# Side-chain substitutions in a nanobody against the Rho-binding antiterminator

The target is the Rho-binding antiterminator from Rhodonellum.

Target sequence: MTHSMKGKRKYIPINCGYYDRLEAWATTKKTCAITYKNGDSTELVSTKILDLKLLDGIEYLFGENGFLLRLDDLVSIDGIPLEMGNCTF

Starting nanobody, numbered sequentially along the chain: QVQLVESGGGSVQAGGSLRLSCAASGYTDDIKVFGWFRQAPGKEREGVAALVTSDGNTYYADSVKGRFTVSLDNAKNTVYLQMNSLKPEDTALYYCAAVDEDDETSSSGNEYDYWGQGTQVTVSA

The two are predicted to dock like this:
Amino acid sequence: MTHSMKGKRKYIPINCGYYDRLEAWATTKKTCAITYKNGDSTELVSTKILDLKLLDGIEYLFGENGFLLRLDDLVSIDGIPLEMGNCTF
Amino acid sequence: QVQLVESGGGSVQAGGSLRLSCAASGYTDDIKVFGWFRQAPGKEREGVAALVTSDGNTYYADSVKGRFTVSLDNAKNTVYLQMNSLKPEDTALYYCAAVDEDDETSSSGNEYDYWGQGTQVTVSA
């Protein structure tokens, strides 16, 4: 991130219990109905969760067909709203 | 900004191979993920492969698993897509894309901020 002149959007980690739900859905290869923020709009995708990755302090969801999302852009999965909040480091 | 330029497209018979290249230039130190996408006429653009720059992990669409391999040459800032056992169904315009978390204007539903102009791959029966 050094040398960037652009403003950065701060990443706020999601609730660890919610993250555990994501891991369970990824492990069981469940096709999920994911709603997420896209700029000022909310979008919907149906996808399996292929992997979850922490890249330079930012948590990402990798889905099918090139779907890639920061976890703090989630709104809900299968109608279960995103939970924010700290977990133990 | 980041610029992406694809090359290596062309025509090949079914069963053949091609290697696509995507040269990245500009502020490339912040690129976290490279992706390859394709779009056939009359179809929606679909993701084909992705590579995470920090650990080299790769992800593939089911339709290309075992036939396509994505790789990165860090020294040249160039990502490759090796396409083997090509089928007519692989005919499409292939795009390179990249994720840069310093860009607050992320695109819809995927975090790919930068896109190349595309390179055509045509596979004849």
């Amino acid at each position: 991130m050094t040398h960037s002149m652009k403003g950065k959007r701060k990443y706020i980690p999601i609730n660890c219990g919610y993250y555990d739900r994501l891991e369970a859905w990824a492990t069981t290869k469940k096709t999920c109905a994911i709603t997420y923020k896209n700029g000022d709009s909310t979008e919907l995708v149906s996808t399996k969760i292929l992997d979850l990755k922490l890249l330079d302090g930012i948590e990402y969801l990798f889905g099918e067909n090139g779907f890639l999302l920061r976890l703090d852009d989630l709104v809900s999965i299968d109608g279960i709203p995103l939970e924010m909040g700290n977990c133990t480091f | 900004q980041v610029q992406l330029v694809e090359s290596g497209g062309g025509s090949v018979q079914a069963g053949g191979s091609l290697r696509l290249s995507c040269a990245a230039s500009g502020y490339t130190d912040d690129i976290k993920v490279f992706g390859w996408f394709r779009q056939a006429p009359g179809k929606e653009r679909e993701g084909v492969a992705a590579l995470v720059t920090s650990d080299g992990n790769t992800y593939y669409a089911d339709s290309v698993k075992g036939r396509f391999t994505v790789s990165l040459d860090n020294a040249k800032n160039t990502v490759y897509l090796q396409m083997n056992s090509l089928k007519p169904e692989d005919t499409a315009l292939y795009y390179c894309a990249a994720v840069d978390e310093d860009d607050e204007t992320s695109s819809s539903g995927n975090e790919y901020d930068y896109w190349g102009q595309g390179t055509q791959v045509t596979v004849s029966a």

All structures and binding effects here are inferred by computation, not observed in experiments.

## Round 1: aspartate 102 to glutamate

Substituting glutamate for aspartate 102 in CDR3 leaves predicted affinity about the same. Asp102 forms a salt bridge with target Lys8 and rests against Lys6, whereas the longer glutamate only grazes Lys8 and Arg70. The bridge appears dispensable, and the starting design remains the baseline.

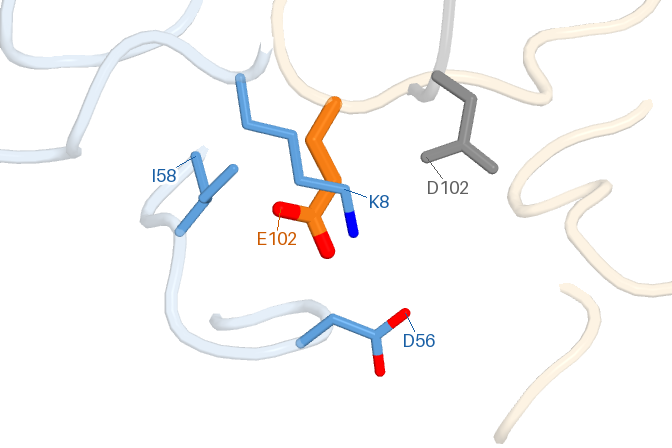
Aspartate 102 to glutamate near target Lys8, Asp56 and Ile58, with the old binder overlaid on the new pose (old side chain gray, new orange, target blue). The close-ups each come from a single predicted structure, whose polar contacts are dashed; a bond that most other predictions lack is treated as absent in the text.

## Round 2: aspartate 30 to glycine

Changing aspartate 30 to glycine in CDR1 has no clear effect on computed binding. Neither residue keeps a lasting contact with the target, so the side chain probably contributes little. The baseline stays.

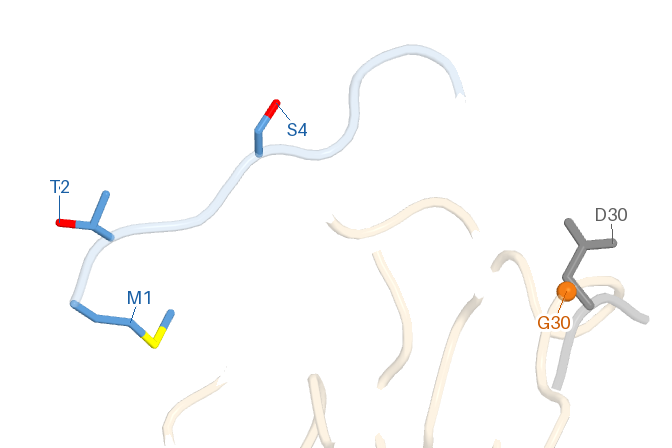
Aspartate 30 to glycine, with target Met1, Thr2 and Ser4.

## Round 3: glycine 109 to serine

With glycine 109 changed to serine in CDR3, the design ranks about level and is not kept. Serine adds a backbone hydrogen bond to target Asn38, but binder Glu101 loses its hold on target Tyr60, and binder Glu104 leaves Gly7. Gain and losses may cancel.

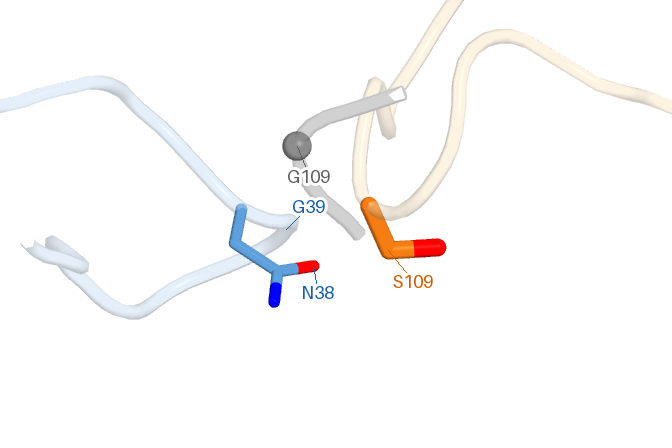
Glycine 109 to serine near target Asn38 and Gly39, with the old binder overlaid on the new pose.

## Round 4: asparagine 57 to leucine, tyrosine 59 to threonine, serine 107 to proline, glutamate 111 to aspartate

Predicted affinity falls with these four substitutions, and the baseline stands. The variant cannot be placed reliably, so only the old contacts offer clues. In CDR2, Asn57 lies against target Lys53, while Tyr59 hydrogen bonds to Asp51 and covers Phe62. In CDR3, Ser107 skims target Asn38 and Glu111 lies along Leu68 to Arg70. Shortening residues 59 and 111 could sacrifice packing, but no single cause is isolated.

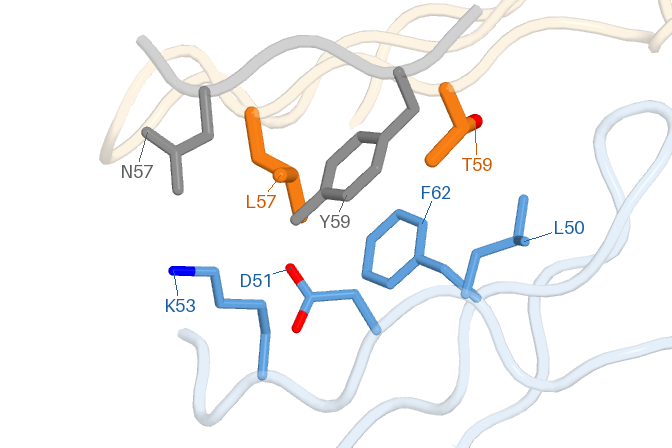
Tyrosine 59 to threonine and asparagine 57 to leucine, with target Asp51, Lys53 and Phe62.

## Round 5: aspartate 30 to isoleucine, aspartate 103 to glutamate, glutamate 104 to glutamine, glutamate 111 to methionine

Together these substitutions leave computed binding essentially unchanged, and none is retained. Met111 keeps the glutamate's contacts with target Leu68 to Arg70, adds Tyr60 and removes a negative charge near Asp73. However, Gln104 gives up target Gly7 and Lys8, and binder Glu101 trades Tyr60 for a place near the like-charged Asp56. Residues 30 and 103 remain peripheral.

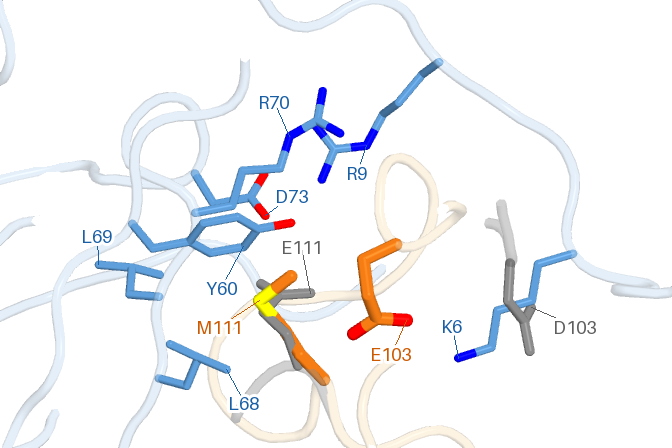
Glutamate 111 to methionine and aspartate 103 to glutamate, with target Lys6, Tyr60, Leu68 and Arg70.

## Round 6: aspartate 30 to lysine, serine 54 to aspartate, aspartate 55 to proline, aspartate 100 to valine

This combination is expected to reduce affinity and is discarded. It yields no trustworthy model of the complex. The substitutions remove the salt bridges from binder Asp55 to target Lys53 and from binder Asp100 to target Lys6, and proline may also distort CDR2. Their separate effects are unknown.

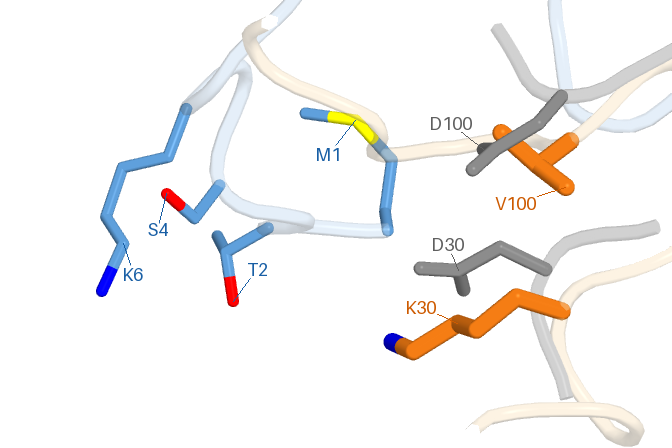
Aspartate 100 to valine and aspartate 30 to lysine, with target Met1, Ser4 and Lys6.

## Round 7: aspartate 100 to serine

Predicted affinity rises when aspartate 100 in CDR3 becomes serine, making this the baseline. The contacts do not explain the gain: the salt bridge to target Lys6 disappears, serine finds no regular partner, and binder Glu101 moves from target Tyr60 toward Asp56. The lost bridge alone is therefore an unlikely explanation for round 6.

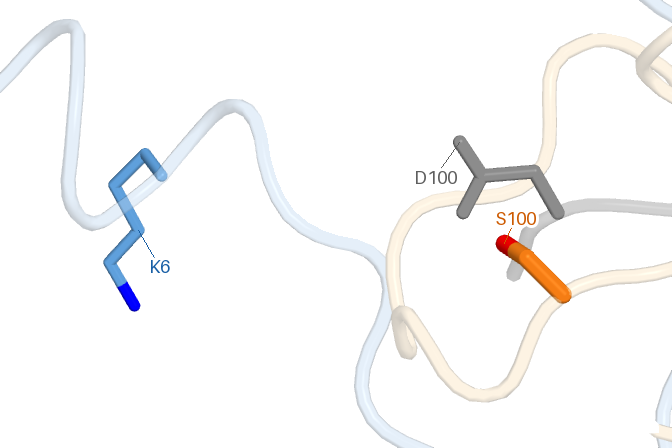
Aspartate 100 to serine, with target Lys6.

## Round 8: asparagine 57 to threonine

Changing asparagine 57 to threonine in CDR2 is expected to enhance affinity, and the substitution is carried forward. Both residues lean on target Lys53. Elsewhere, binder Glu101 regains its hydrogen bond to target Tyr60 and leaves Asp56, while binder Asp62 moves away from target Glu64. The compact, branched threonine may seat the binder with less repulsion.

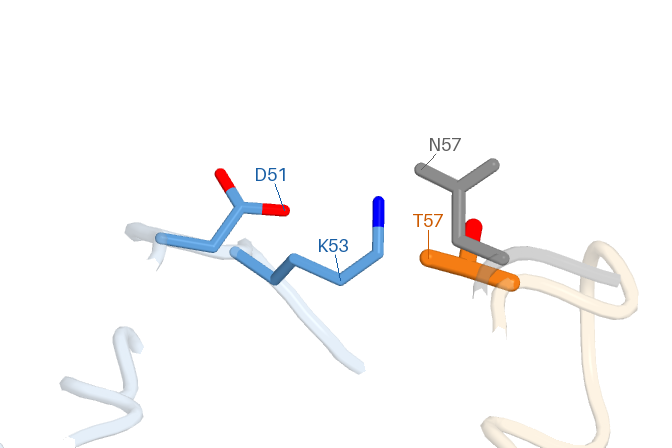
Asparagine 57 to threonine, with target Asp51 and Lys53.

## Round 9: tyrosine 59 to arginine

Computed binding goes down sharply on changing tyrosine 59 to arginine in CDR2, so tyrosine stays. No dependable binding arrangement emerges. Tyrosine offers a hydrogen bond to target Asp51 and a flat ring against Phe62. Arginine could in principle pair with Asp51, but like threonine in round 4 it lacks the ring, which suggests that aromatic packing matters here.

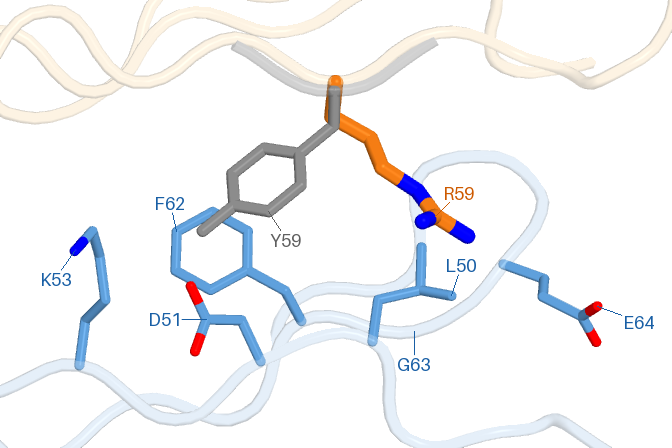
Tyrosine 59 to arginine, overlaid on the earlier design's pose, with target Asp51, Lys53 and Phe62.

## Round 10: glycine 109 to histidine

The glycine 109 to histidine variant ranks alongside the baseline and is set aside. Histidine settles against target Asn38, where glycine only brushes the surface. As with serine, there seems to be room for a side chain but little reward.

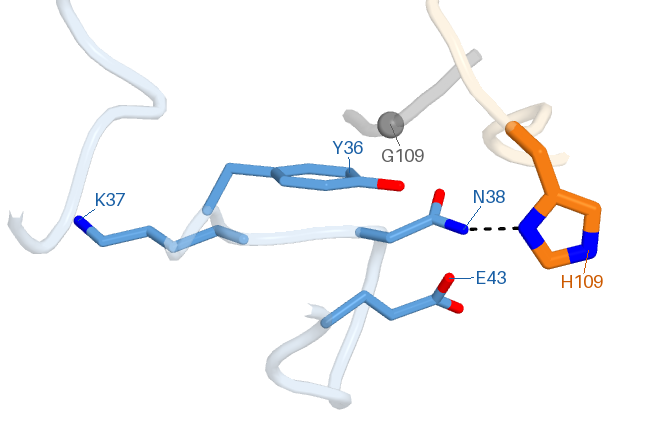
Glycine 109 to histidine, with target Tyr36, Lys37 and Asn38.

## Round 11: valine 99 to leucine

With valine 99 changed to leucine in CDR3, predicted affinity is higher, and the baseline is updated. Valine reaches target Leu68, while the longer leucine also reaches Tyr60. Fuller coverage of these hydrophobic strand residues plausibly outweighs the costs: binder Val52 leaves target Leu55, and binder Glu101 again loses its bond to Tyr60 and approaches Asp56.

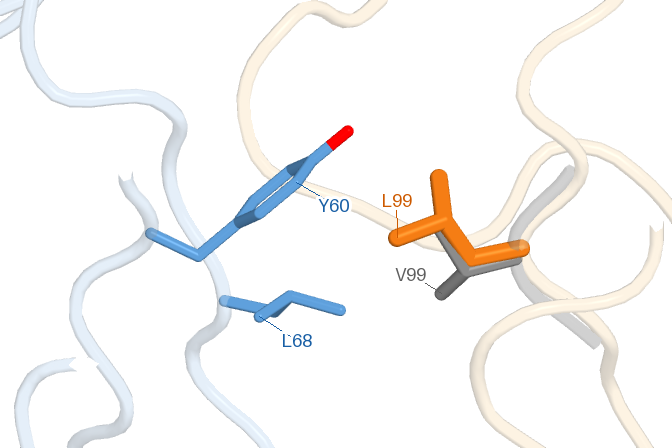
Valine 99 to leucine, with target Tyr60 and Leu68.

## Round 12: aspartate 102 to leucine

Predicted affinity holds steady when aspartate 102 becomes leucine, and aspartate is retained. By now Asp102 only grazes target Lys8, and leucine merely skims Met5 to Lys8. Lys8 gains a backbone hydrogen bond with binder Ser100 and a salt bridge with binder Asp113, without evident benefit.

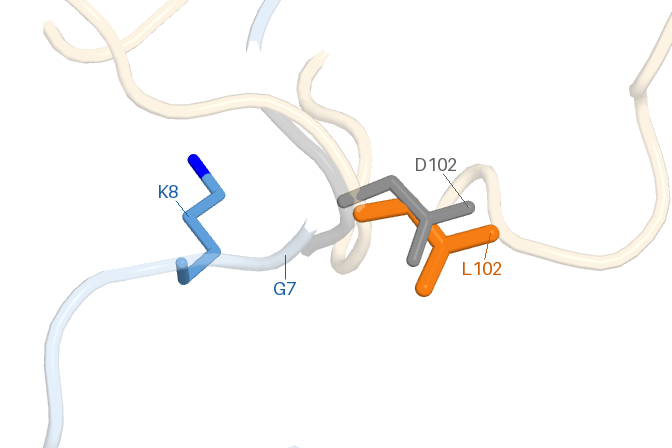
Aspartate 102 to leucine, with target Gly7 and Lys8.

## Round 13: leucine 99 to isoleucine, aspartate 103 to serine, asparagine 110 to glutamate, tyrosine 112 to histidine

This CDR3 variant ranks far lower and is dropped. Its position on the target is uncertain. In the baseline, Leu99 and Tyr112 both press against target Leu68, Asn110 touches it lightly, and Asp103 has no stable partner. Reshaping residue 99 while making its neighbors at the interface more polar may spoil this hydrophobic cluster, though the effects cannot be separated.

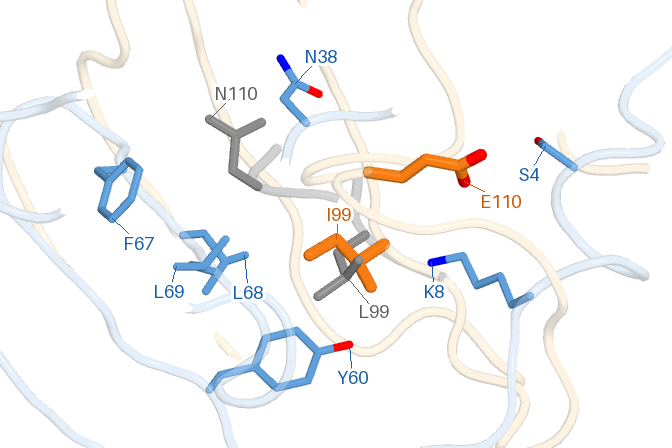
Leucine 99 to isoleucine and asparagine 110 to glutamate, with target Tyr60, Phe67 and Leu68.

## Round 14: lysine 32 to aspartate, glutamate 101 to serine, aspartate 103 to glycine, serine 106 to proline

Computed binding goes up, and all four substitutions enter the baseline. In CDR3, Ser101 hydrogen bonds to target Asp56, replacing the glutamate's like-charge encounter. Gly103 and Ser100 form backbone hydrogen bonds with target Lys8, while Pro106, like the serine before it, only brushes Asn38. Binder Tyr27 gains target His3, and binder Glu111 gains Tyr60.

In CDR1, Asp32 keeps the lysine's contact with target Leu55 but puts a negative charge near Asp56. The set may thus carry a cost along with its gains, and no member can be credited alone.

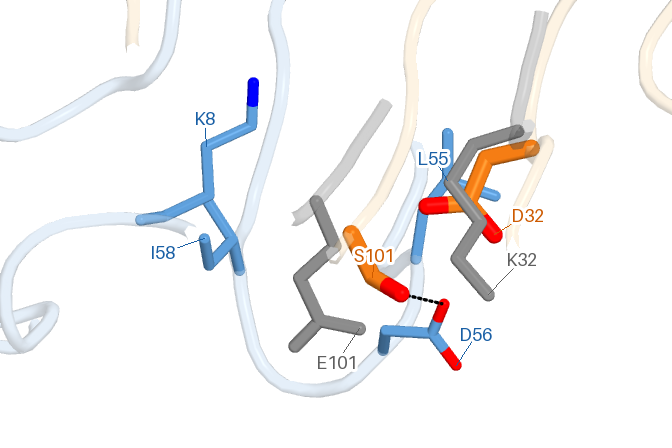
Lysine 32 to aspartate and glutamate 101 to serine, with target Lys8, Leu55 and Asp56.

## Round 15: serine 108 to glycine

Changing serine 108 to glycine in CDR3 makes little difference to predicted affinity, so the baseline stands. The backbone hydrogen bond to target Asn38 is lost and nothing replaces it, suggesting that it contributes little.

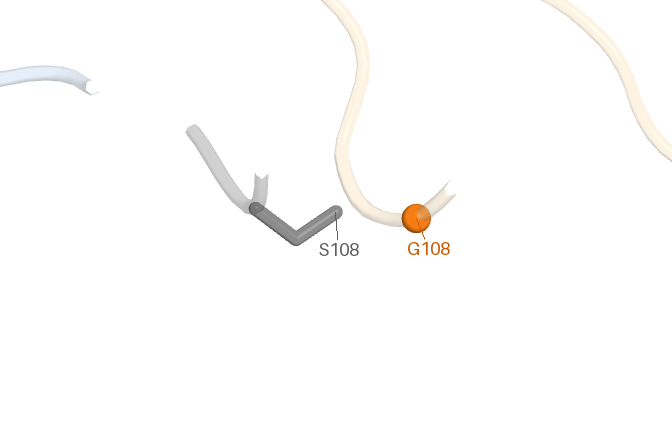
Serine 108 to glycine, with the old binder overlaid on the new pose and no target residue near enough to draw.

## Round 16: tyrosine 27 to leucine, threonine 57 to glutamate, threonine 105 to tyrosine, serine 108 to glutamate

Predicted affinity is lower with this set, which is not adopted. Glu57 turns threonine's hydrogen bond with target Lys53 into a salt bridge, but also sits near the negative Asp51. Leu27 loses target His3, Tyr105 finds no partner, and Glu108 loses the bond to Asn38. Binder Glu111 also loses its backbone bond to target Leu68. Any of these could contribute.

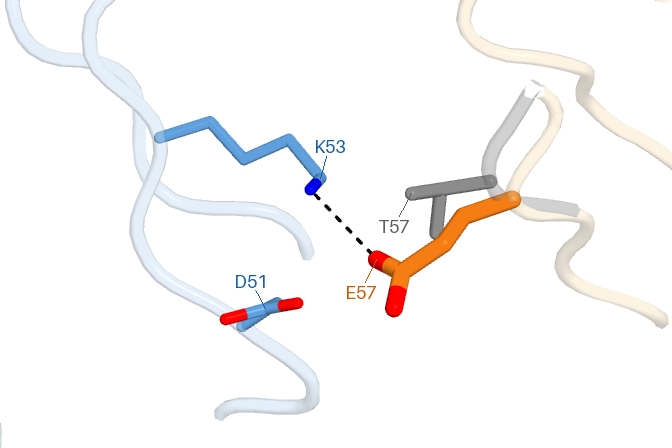
Threonine 57 to glutamate, with target Asp51 and Lys53.

## What the target asks of a binder

The best design comes from round 14. It ranks far higher than the start and has a confidently modelled interface. It carries Asp32, Thr57, Leu99, Ser100, Ser101, Gly103 and Pro106.

Final sequence: QVQLVESGGGSVQAGGSLRLSCAASGYTDDIDVFGWFRQAPGKEREGVAALVTSDGTTYYADSVKGRFTVSLDNAKNTVYLQMNSLKPEDTALYYCAALSSDGETPSSGNEYDYWGQGTQVTVSA

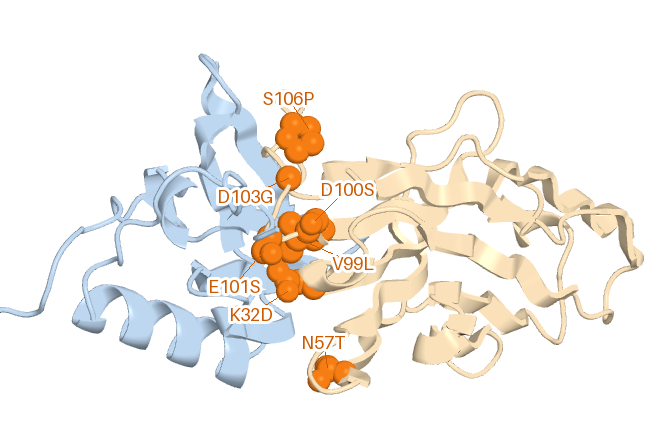
The final complex, with the target pale blue, the binder pale orange and substituted side chains as orange spheres.

The predictions favor hydrophobic coverage of target Tyr60, Phe62 and Leu68. Binder Tyr59 has the strongest support, pairing a ring against Phe62 with a hydrogen bond to Asp51. Leucine suits position 99 better than valine because it appears to span Tyr60 and Leu68. Val33, Val52, Tyr112 and the long side chain at 111 complete this surface, though none is tested alone.

Around it, the predictions favor small, neutral, polar residues: threonine at 57 beside target Lys53, serine at 100 and, less certainly, serine at 101 facing target Asp56. Binder Asp55 keeps its salt bridge to Lys53, whereas bridges to Lys6 and Lys8 seem to add little. Binder positions 30, 102, 108 and 109 tolerate the single substitutions tried.

The changes to avoid are removing the ring at 59 and, more tentatively, disturbing the cluster on target Leu68 or placing an acid at 57 beside target Asp51.